Mutations at the interface of a nanobody with a DUF4176 domain-containing protein

The starting design is a 124-residue nanobody (VHH) that sets all three of its CDR loops against a surface made mostly of strands and loops on the target, a DUF4176 domain-containing protein from Bacillota.

Target sequence: MWNGLLPVGSIVMLEGGNERLMIIGNCIVKEADHSKIFDYAGCLFPTGYKDADHIYMFNREKISRVYCVGYLDDEADGWLDKMEDNLKGLRDGTIKVDL

Starting binder sequence: QVQLQESGGGLVQPGGSLRLSCAASGRTSSNDTAGWFRQAPGKGREFVASIIWPIGATDYTDSVKGRFTISRDNAKNTMYLQMNNLKPEDTATYYCARSKDGFDGLSADDYDHWGQGTQVTVSS

Computed backbone of the complex, before any changes:
């Protein structure tokens, strides 16, 4: 449903989910498996970040609702453009990550 | 260590329903993804459904959407697969699986722990 990257601070719900998430990161590569590349990392809203055991990784296709779009200025737009490029390169194999 | 046990399989006529259960024992991560996979003879394990345990987010393979429902019960540490309108094509051994990470696990390789399987047979 949502085709572009949402900025950090956006608040969303995932398909089937019953908890709101706040996006806290973009372009996530899971350490144990380089083929697992996610658009977002999120934490529970309103409680916020606690620790690595309460971080959830997901792609834009999983988002069922956007409650709030995070703060967006020229610097944030540039970051999101860079992360879109990185995601494309990681997914098509032109960029590699050593973990 | 986590141990998983499936139950609820059996023989059913086309159009019938079954409810599979997957009970977990031992210590589980708060960040688990749980899933159901199935394997017909001569085939690999095929993704059926998943749930990100803490937040309830679900995914389904296209052939079961609208017919199967994954759910969980935190108090019993048990995951379920409600299978309605069963078809001969659903005949397989069904396996439950758990991962220690909170992400959308669509591949068998994403899962760390597996049950032993329960047979579902839909007679033609």
């Amino acid at each position: 449903m949502w085709n572009g990257l949402l900025p950090v601070g956006s608040i969303v719900m995932l398909e089937g989910g019953n908890e709101r998430l706040m996006i806290i990161g973009n372009c996530i590569v899971k350490e144990a498996d380089h083929s697992k590349i996610f658009d977002y990392a999120g934490c529970l809203f309103p409680t916020g970040y606690k620790d690595a055991d309460h971080i959830y990784m997901f792609n834009r296709e999983k988002i069922s609702r956007v409650y709030c779009v995070g703060y967006l200025d020229d610097e944030a737009d540039g970051w999101l453009d860079k992360m879109e490029d990185n995601l494309k390169g990681l997914r098509d194999g032109t960029i590699k990550v050593d973990l | 260590q986590v141990q998983l046990q499936e139950s609820g399989g059996g023989l059913v006529q086309p159009g019938g329903s079954l409810r599979l259960s997957c009970a977990a024992s031992g210590r589980t991560s708060s960040n688990d993804t749980a899933g159901w996979f199935r394997q017909a003879p001569g085939k690999g394990r095929e993704f059926v459904a998943s749930i990100i345990w803490p937040i309830g987010a679900t995914d389904y393979t296209d052939s079961v959407k609208g017919r199967f429902t994954i759910s969980r019960d935190n108090a019993k540490n048990t995951m379920y697969l409600q299978m309605n309108n069963l078809k001969p094509e659903d005949t397989a051994t069904y396996y439950c699986a758990r991962s220690k990470d909170g992400f959308d696990g669509l591949s068998a390789d994403d899962y760390d722990h597996w049950g032993q399987g329960t047979q579902v047979t839909v007679s033609s």

Numbering is sequential along each chain and follows no antibody scheme. In CDR1, binder N31 lies against target D53 and Y56. CDR2 brings binder I52, P54 and I55 around target Y56 and forms backbone hydrogen bonds with target E15 and N18. In CDR3, binder F103 rests on target K30, F38 and M57, while binder D101 and D110 form salt bridges with target K30 and K36, respectively. All structures and binding changes are computational predictions, unconfirmed by measurement. Each variant is made from the current lead, initially the starting design, and compared with it.

The first variant, N31->F in CDR1, is predicted to be damaging. The asparagine contacts target D53 and Y56 and hydrogen-bonds to the backbone of target I55. With phenylalanine, the binder cannot be placed reliably. A bulky ring unable to make that hydrogen bond probably suits the site less well than a small amide.

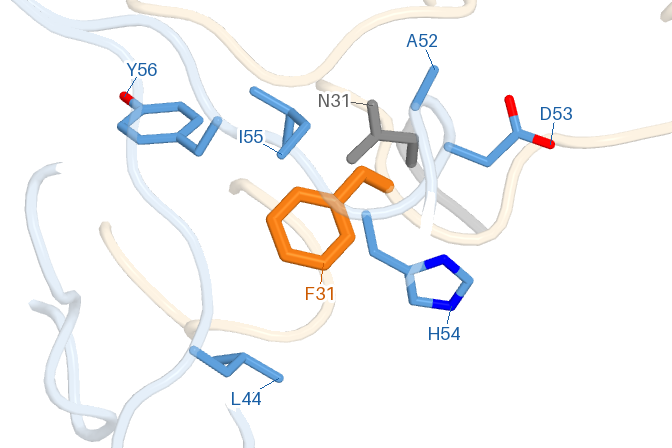
Binder N31->F is shown near target D53, I55 and Y56, with the old side chain gray, the new one orange and target residues blue. Each close-up shows one of several predicted models, with close polar atoms joined by dashes; the text counts only contacts that most of the models share.

In CDR2, T58->R is also predicted to be damaging. The threonine backbone hydrogen-bonds to target K62 and to the backbone of target E15, whereas the arginine variant yields no dependable complex. A long, positive side chain may be hard to accommodate beside the target lysine.

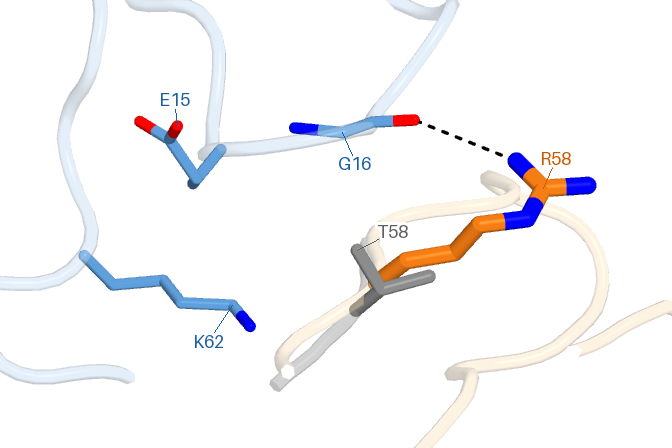
Binder T58->R is shown with target E15, G16 and K62.

The prediction for the neighboring CDR2 mutation A57->R is damaging as well. Alanine lies against target L14, and its replacement leaves the binding arrangement uncertain. A methyl group is a natural partner for leucine, and the site may lack room for a large, charged residue.

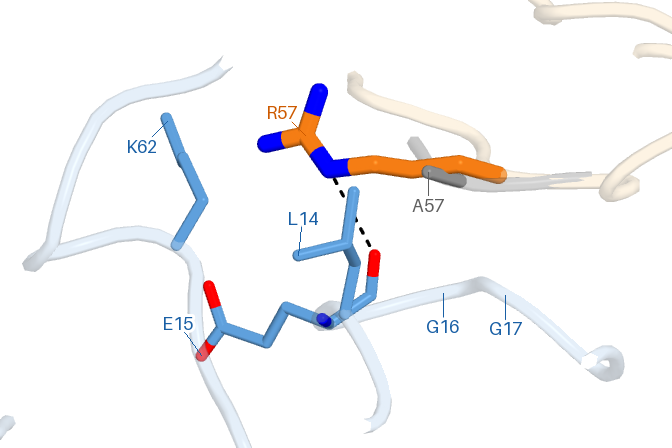
Binder A57->R is shown with target L14, E15, G16, G17 and K62.

T58->S is predicted to be tolerated, with essentially no change, and the starting design remains the current lead. Serine keeps the backbone hydrogen bonds to target E15 and K62. Elsewhere, binder S30 gains a hydrogen bond to target H54, and binder D110 loses its packing against target K36. Together with the arginine result, this suggests that a small side chain suits position 58 and that the threonine methyl is dispensable.

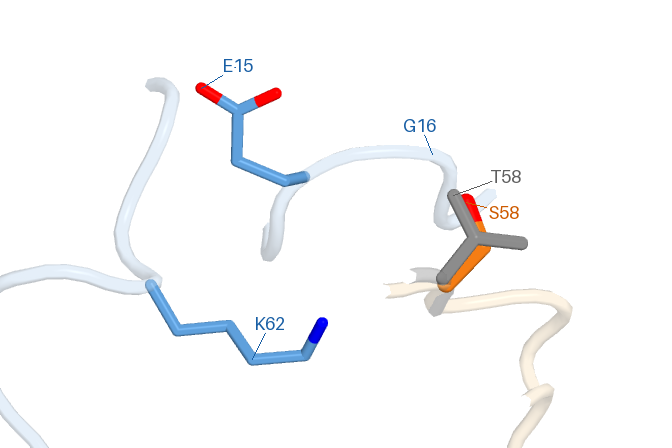
Binder T58->S is shown beside target E15, G16 and K62.

A57->P has a damaging predicted effect. The alanine contact with target L14 gives way to a model with no well-defined placement. Proline is compact and nonpolar, but it restricts the backbone and removes an amide hydrogen, which could distort CDR2 next to its backbone pairing with target E15.

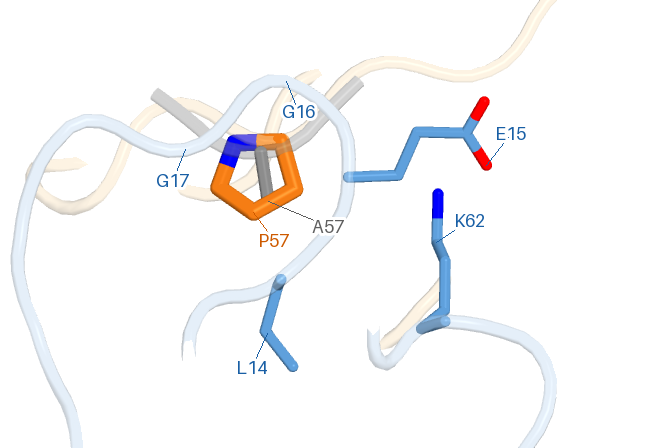
Binder A57->P is shown with target L14 through G17 and K62.

P54->W, also in CDR2, is predicted to be advantageous, and this variant becomes the current lead. Proline touches target Y56, whereas tryptophan lies against target E19 and L44. The broad indole ring plausibly covers more surface across the leucine and the aliphatic part of the glutamate. The gain comes despite a loss of packing between binder D110 and target K36.

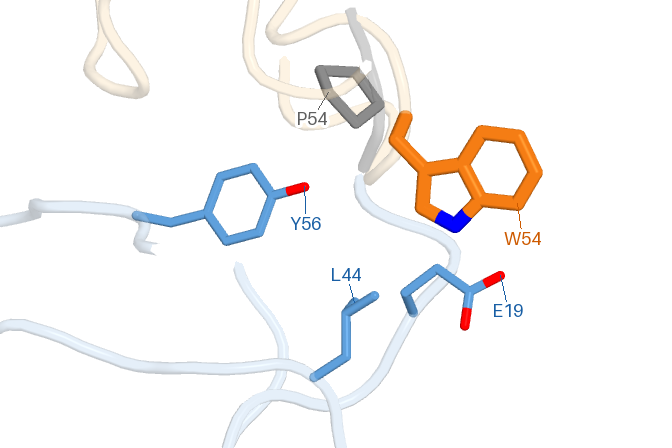
Binder P54->W is shown with target E19, L44 and Y56.

On this W54 background, the CDR1 mutation S29->D is predicted to be damaging. Serine only grazes target D53, and aspartate makes no lasting contact. Binder W54 also loses its contacts with target E19 and L44. A negative charge near target D53 may shift the binder enough to disturb CDR2.

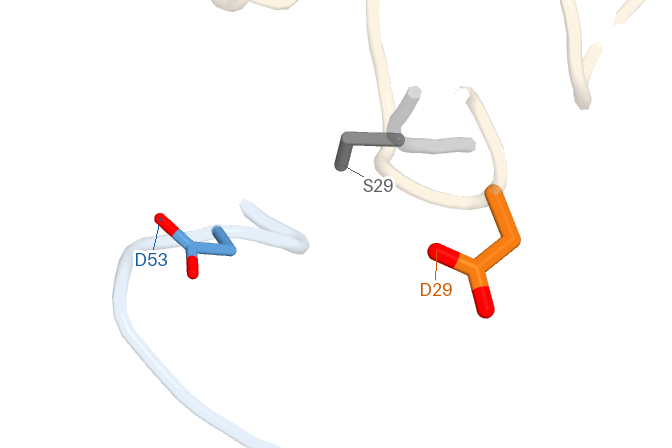
Binder S29->D is shown with target D53.

The longer acid, S29->E, is likewise predicted to be damaging. Where serine makes a glancing contact, glutamate puts its charge close to the like charge of target D53. Binder S30 gains contact with target H54, but binder N31 loses its hydrogen bond to target I55, and binder W54 and F103 lose packing against target E19 and K36, respectively. Both acidic variants are consistent with repulsion from target D53.

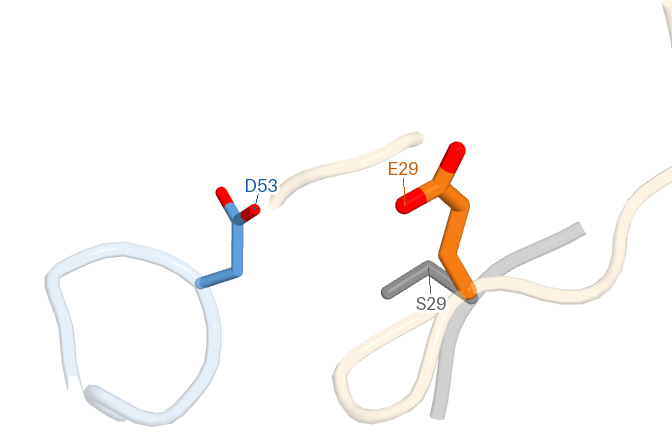
Binder S29->E is shown with target D53.

D112->Q in CDR3 is predicted to be tolerated but brings no gain, so it is not carried forward. Neither residue holds a contact with the target, which probably explains why removing the charge matters little.

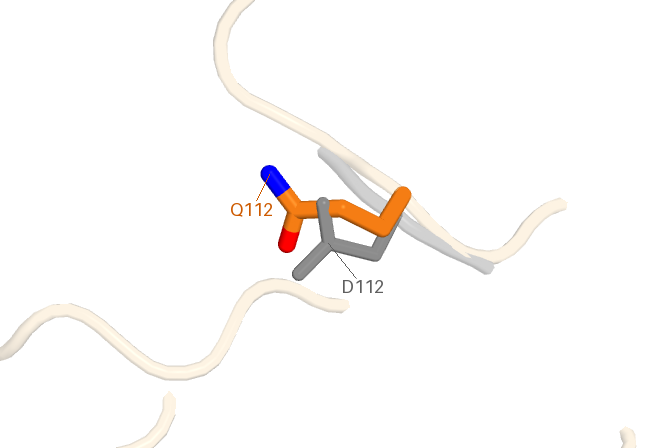
Binder D112->Q is shown, with no target residue near enough to draw.

The CDR1 variant D32->Y is predicted to be damaging. Neither aspartate nor tyrosine engages the target consistently, yet binder W54 loses contact with target E19 while binder D110 regains packing against target K36. The effect may be indirect, through loop shape, as the contacts offer no local explanation.

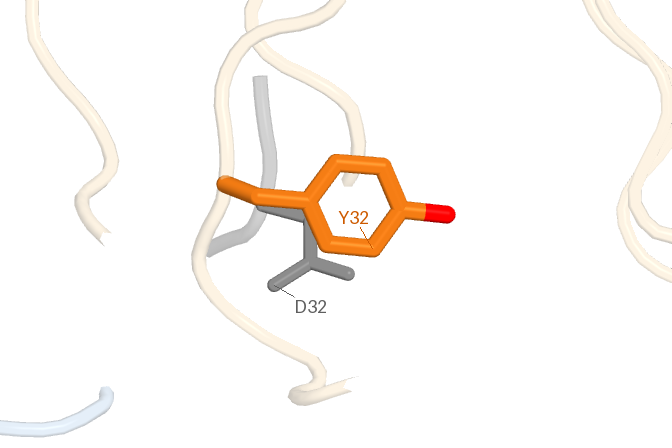
Binder D32->Y is shown, with no target residue in close range.

For G102->A in CDR3, the predicted effect is damaging. Glycine forms a backbone hydrogen bond with the backbone of target M57, and the alanine variant has no reliably modelled binding mode. The mutation may disfavor the loop conformation that glycine adopts, although the cause is unresolved.

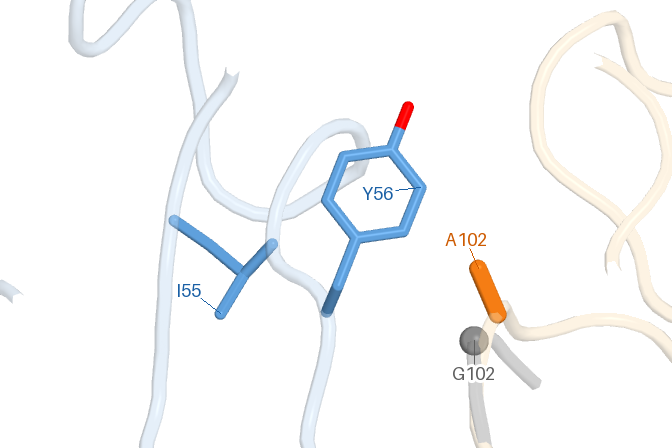
Binder G102->A is shown with target I55 and Y56.

S30->P in CDR1 is predicted to be advantageous and joins W54 in the current lead. Serine only brushes target D53, H54 and Y56, whereas proline settles against target H54. Its ring offers the histidine a nonpolar surface and may also steady the loop next to binder N31.

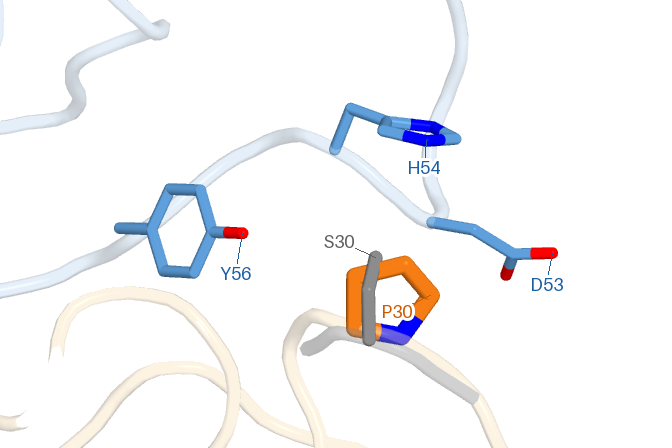
Binder S30->P is shown with target D53, H54 and Y56.

The CDR2 mutation I55->T is predicted to be severely damaging. The binder isoleucine nestles among target E19, L21 and Y56, and its backbone pairs with that of target N18. With threonine, no credible placement emerges. Both residues are beta-branched, so the loss probably reflects the smaller size of threonine and a hydroxyl group in a largely nonpolar site.

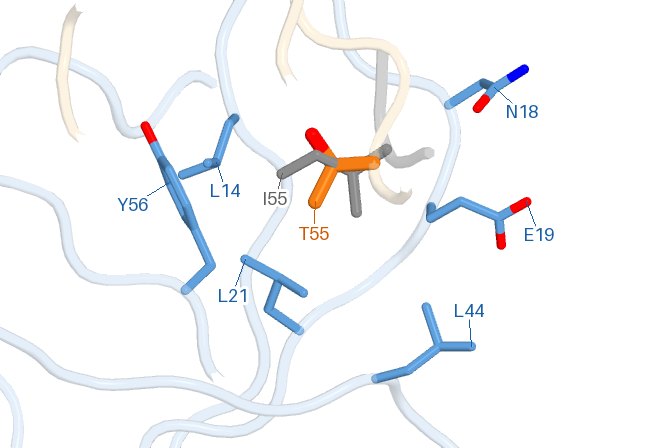
Binder I55->T is shown among target L14, N18, E19, L21, L44 and Y56.

G102->L is predicted to be advantageous, giving a current lead that carries P30, W54 and L102. The glycine backbone bond to target M57 is lost, and leucine makes only marginal contact with target F38. Around it, binder F103 gains packing against target Y56, binder D104 gains a salt bridge to target K36, and binder D101 exchanges packing against target K30 for a backbone hydrogen bond to it. Binder N31 loses a backbone bond to target D53. The benefit seems to come from a resettling of CDR3, though the contacts do not explain why leucine achieves this and alanine does not.

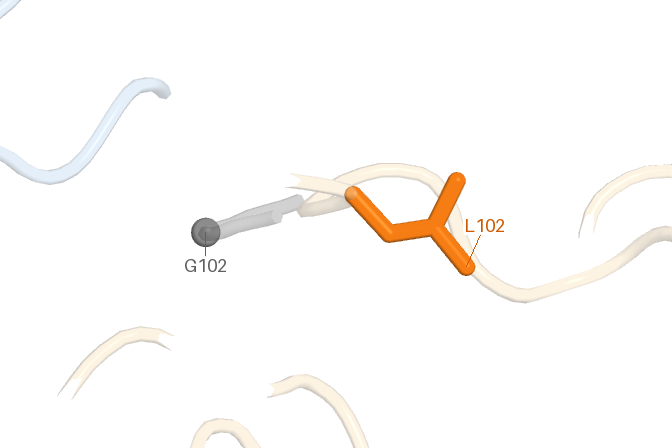
Binder G102->L is shown with the old binder overlaid on the new pose and no target residue near enough to draw.

Back in CDR1, P30->D is predicted to be strongly damaging. In the current lead, proline rests against target D53 and H54, while aspartate holds no stable contact. Binder N31 loses its packing against target D53 and its hydrogen bonds to the backbones of target A52 and I55. New contacts from binder L102 to target H54, Y56 and M57 do not compensate. Repulsion from target D53 is again a likely cause, here compounded by removal of the proline ring.

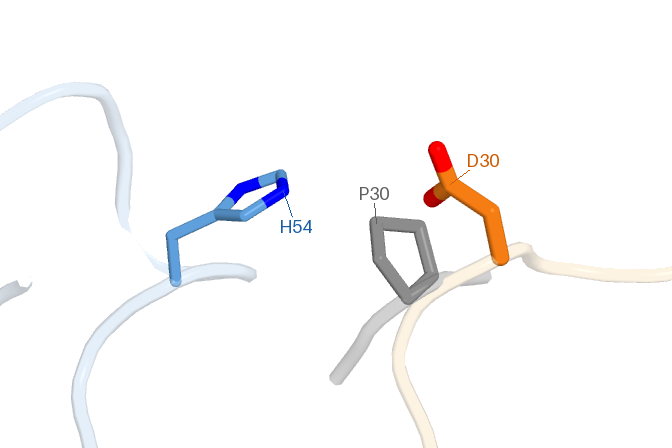
Binder P30->D is shown with target H54, the old binder overlaid on the new pose.

F103->Y in CDR3 is damaging in the prediction. Both rings contact target F38, Y56 and M57. Binder D104 loses contact with target F38, while binder N31 regains its backbone bond to target D53. The added hydroxyl may be costly to bury among these mostly nonpolar side chains, but such similar contacts leave that uncertain.

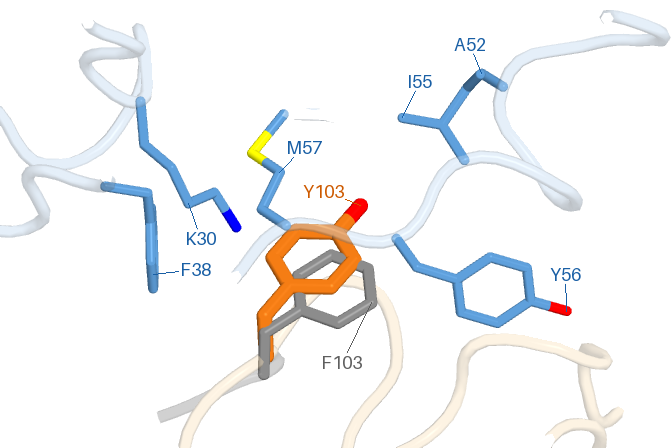
Binder F103->Y is shown with target residues including F38, Y56 and M57.

The adjacent mutation D104->L is predicted to be highly damaging. Aspartate forms a salt bridge with target K36 and touches target F38, whereas leucine contacts target K62 instead. Binder P30 loses target H54, and binder N31 loses its hydrogen bond to target A52 and its packing against target D53. Binder N31 and L102 gain interactions with target Y56, and L102 pairs with the backbone of target M57. These widespread changes suggest that the salt bridge helps to position the whole binder.

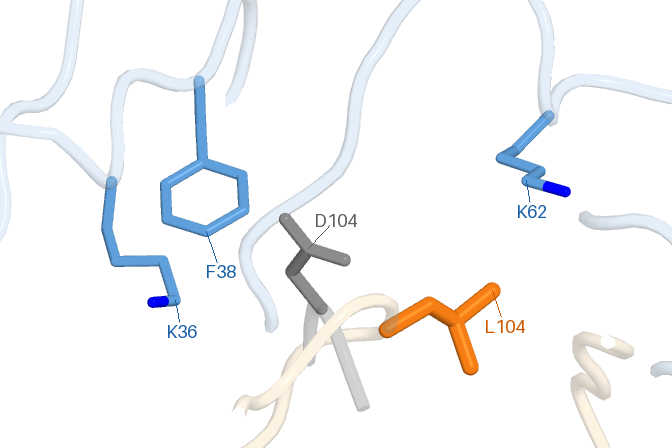
Binder D104->L is shown with target K36, F38 and K62.

The best design overall is S30->P/P54->W/G102->L. It is predicted to bind far better than the starting design, and its interface is modelled with confidence.

Final binder sequence: QVQLQESGGGLVQPGGSLRLSCAASGRTSPNDTAGWFRQAPGKGREFVASIIWWIGATDYTDSVKGRFTISRDNAKNTMYLQMNNLKPEDTATYYCARSKDLFDGLSADDYDHWGQGTQVTVSS

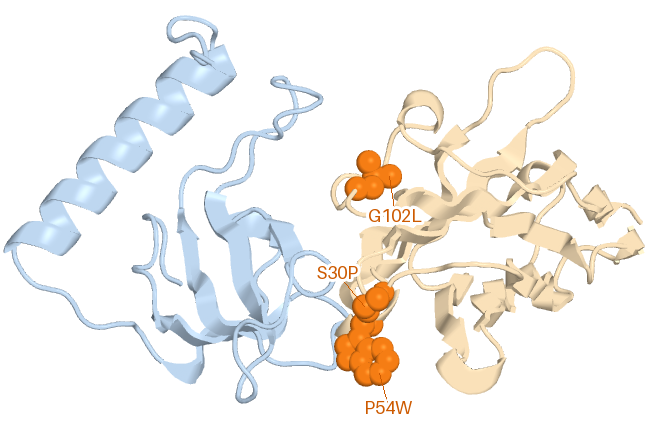
The final complex is shown with the target pale blue, the binder pale orange and the side chains of S30->P/P54->W/G102->L as orange spheres.

For this target, the predictions favor a nonpolar center around target Y56, supplied by binder I52, I55 and F103 and extended by a large aromatic residue at binder position 54 toward target E19 and L44. In CDR1, they favor proline at position 30 against target D53 and H54, and asparagine at 31 to bond with the target backbone. In CDR2, small residues are preferred beside target L14 and E15, namely alanine at 57 and threonine or serine at 58. In CDR3, leucine is preferred at 102, apparently for its effect on its neighbors.

Complementary charges surround this center. Binder D101 pairs with target K30, binder D104 and D110 with target K36, binder D59 with target K62, and binder K100 with target D53, although only D104 among these is tested by mutation. The predictions argue against acids at binder positions 29 and 30, bulky aromatics at 31 and 32, arginine at 57 or 58, proline at 57, alanine at 102, hydroxyl-bearing replacements at 55 and 103, and a nonpolar residue in place of the acid at 104.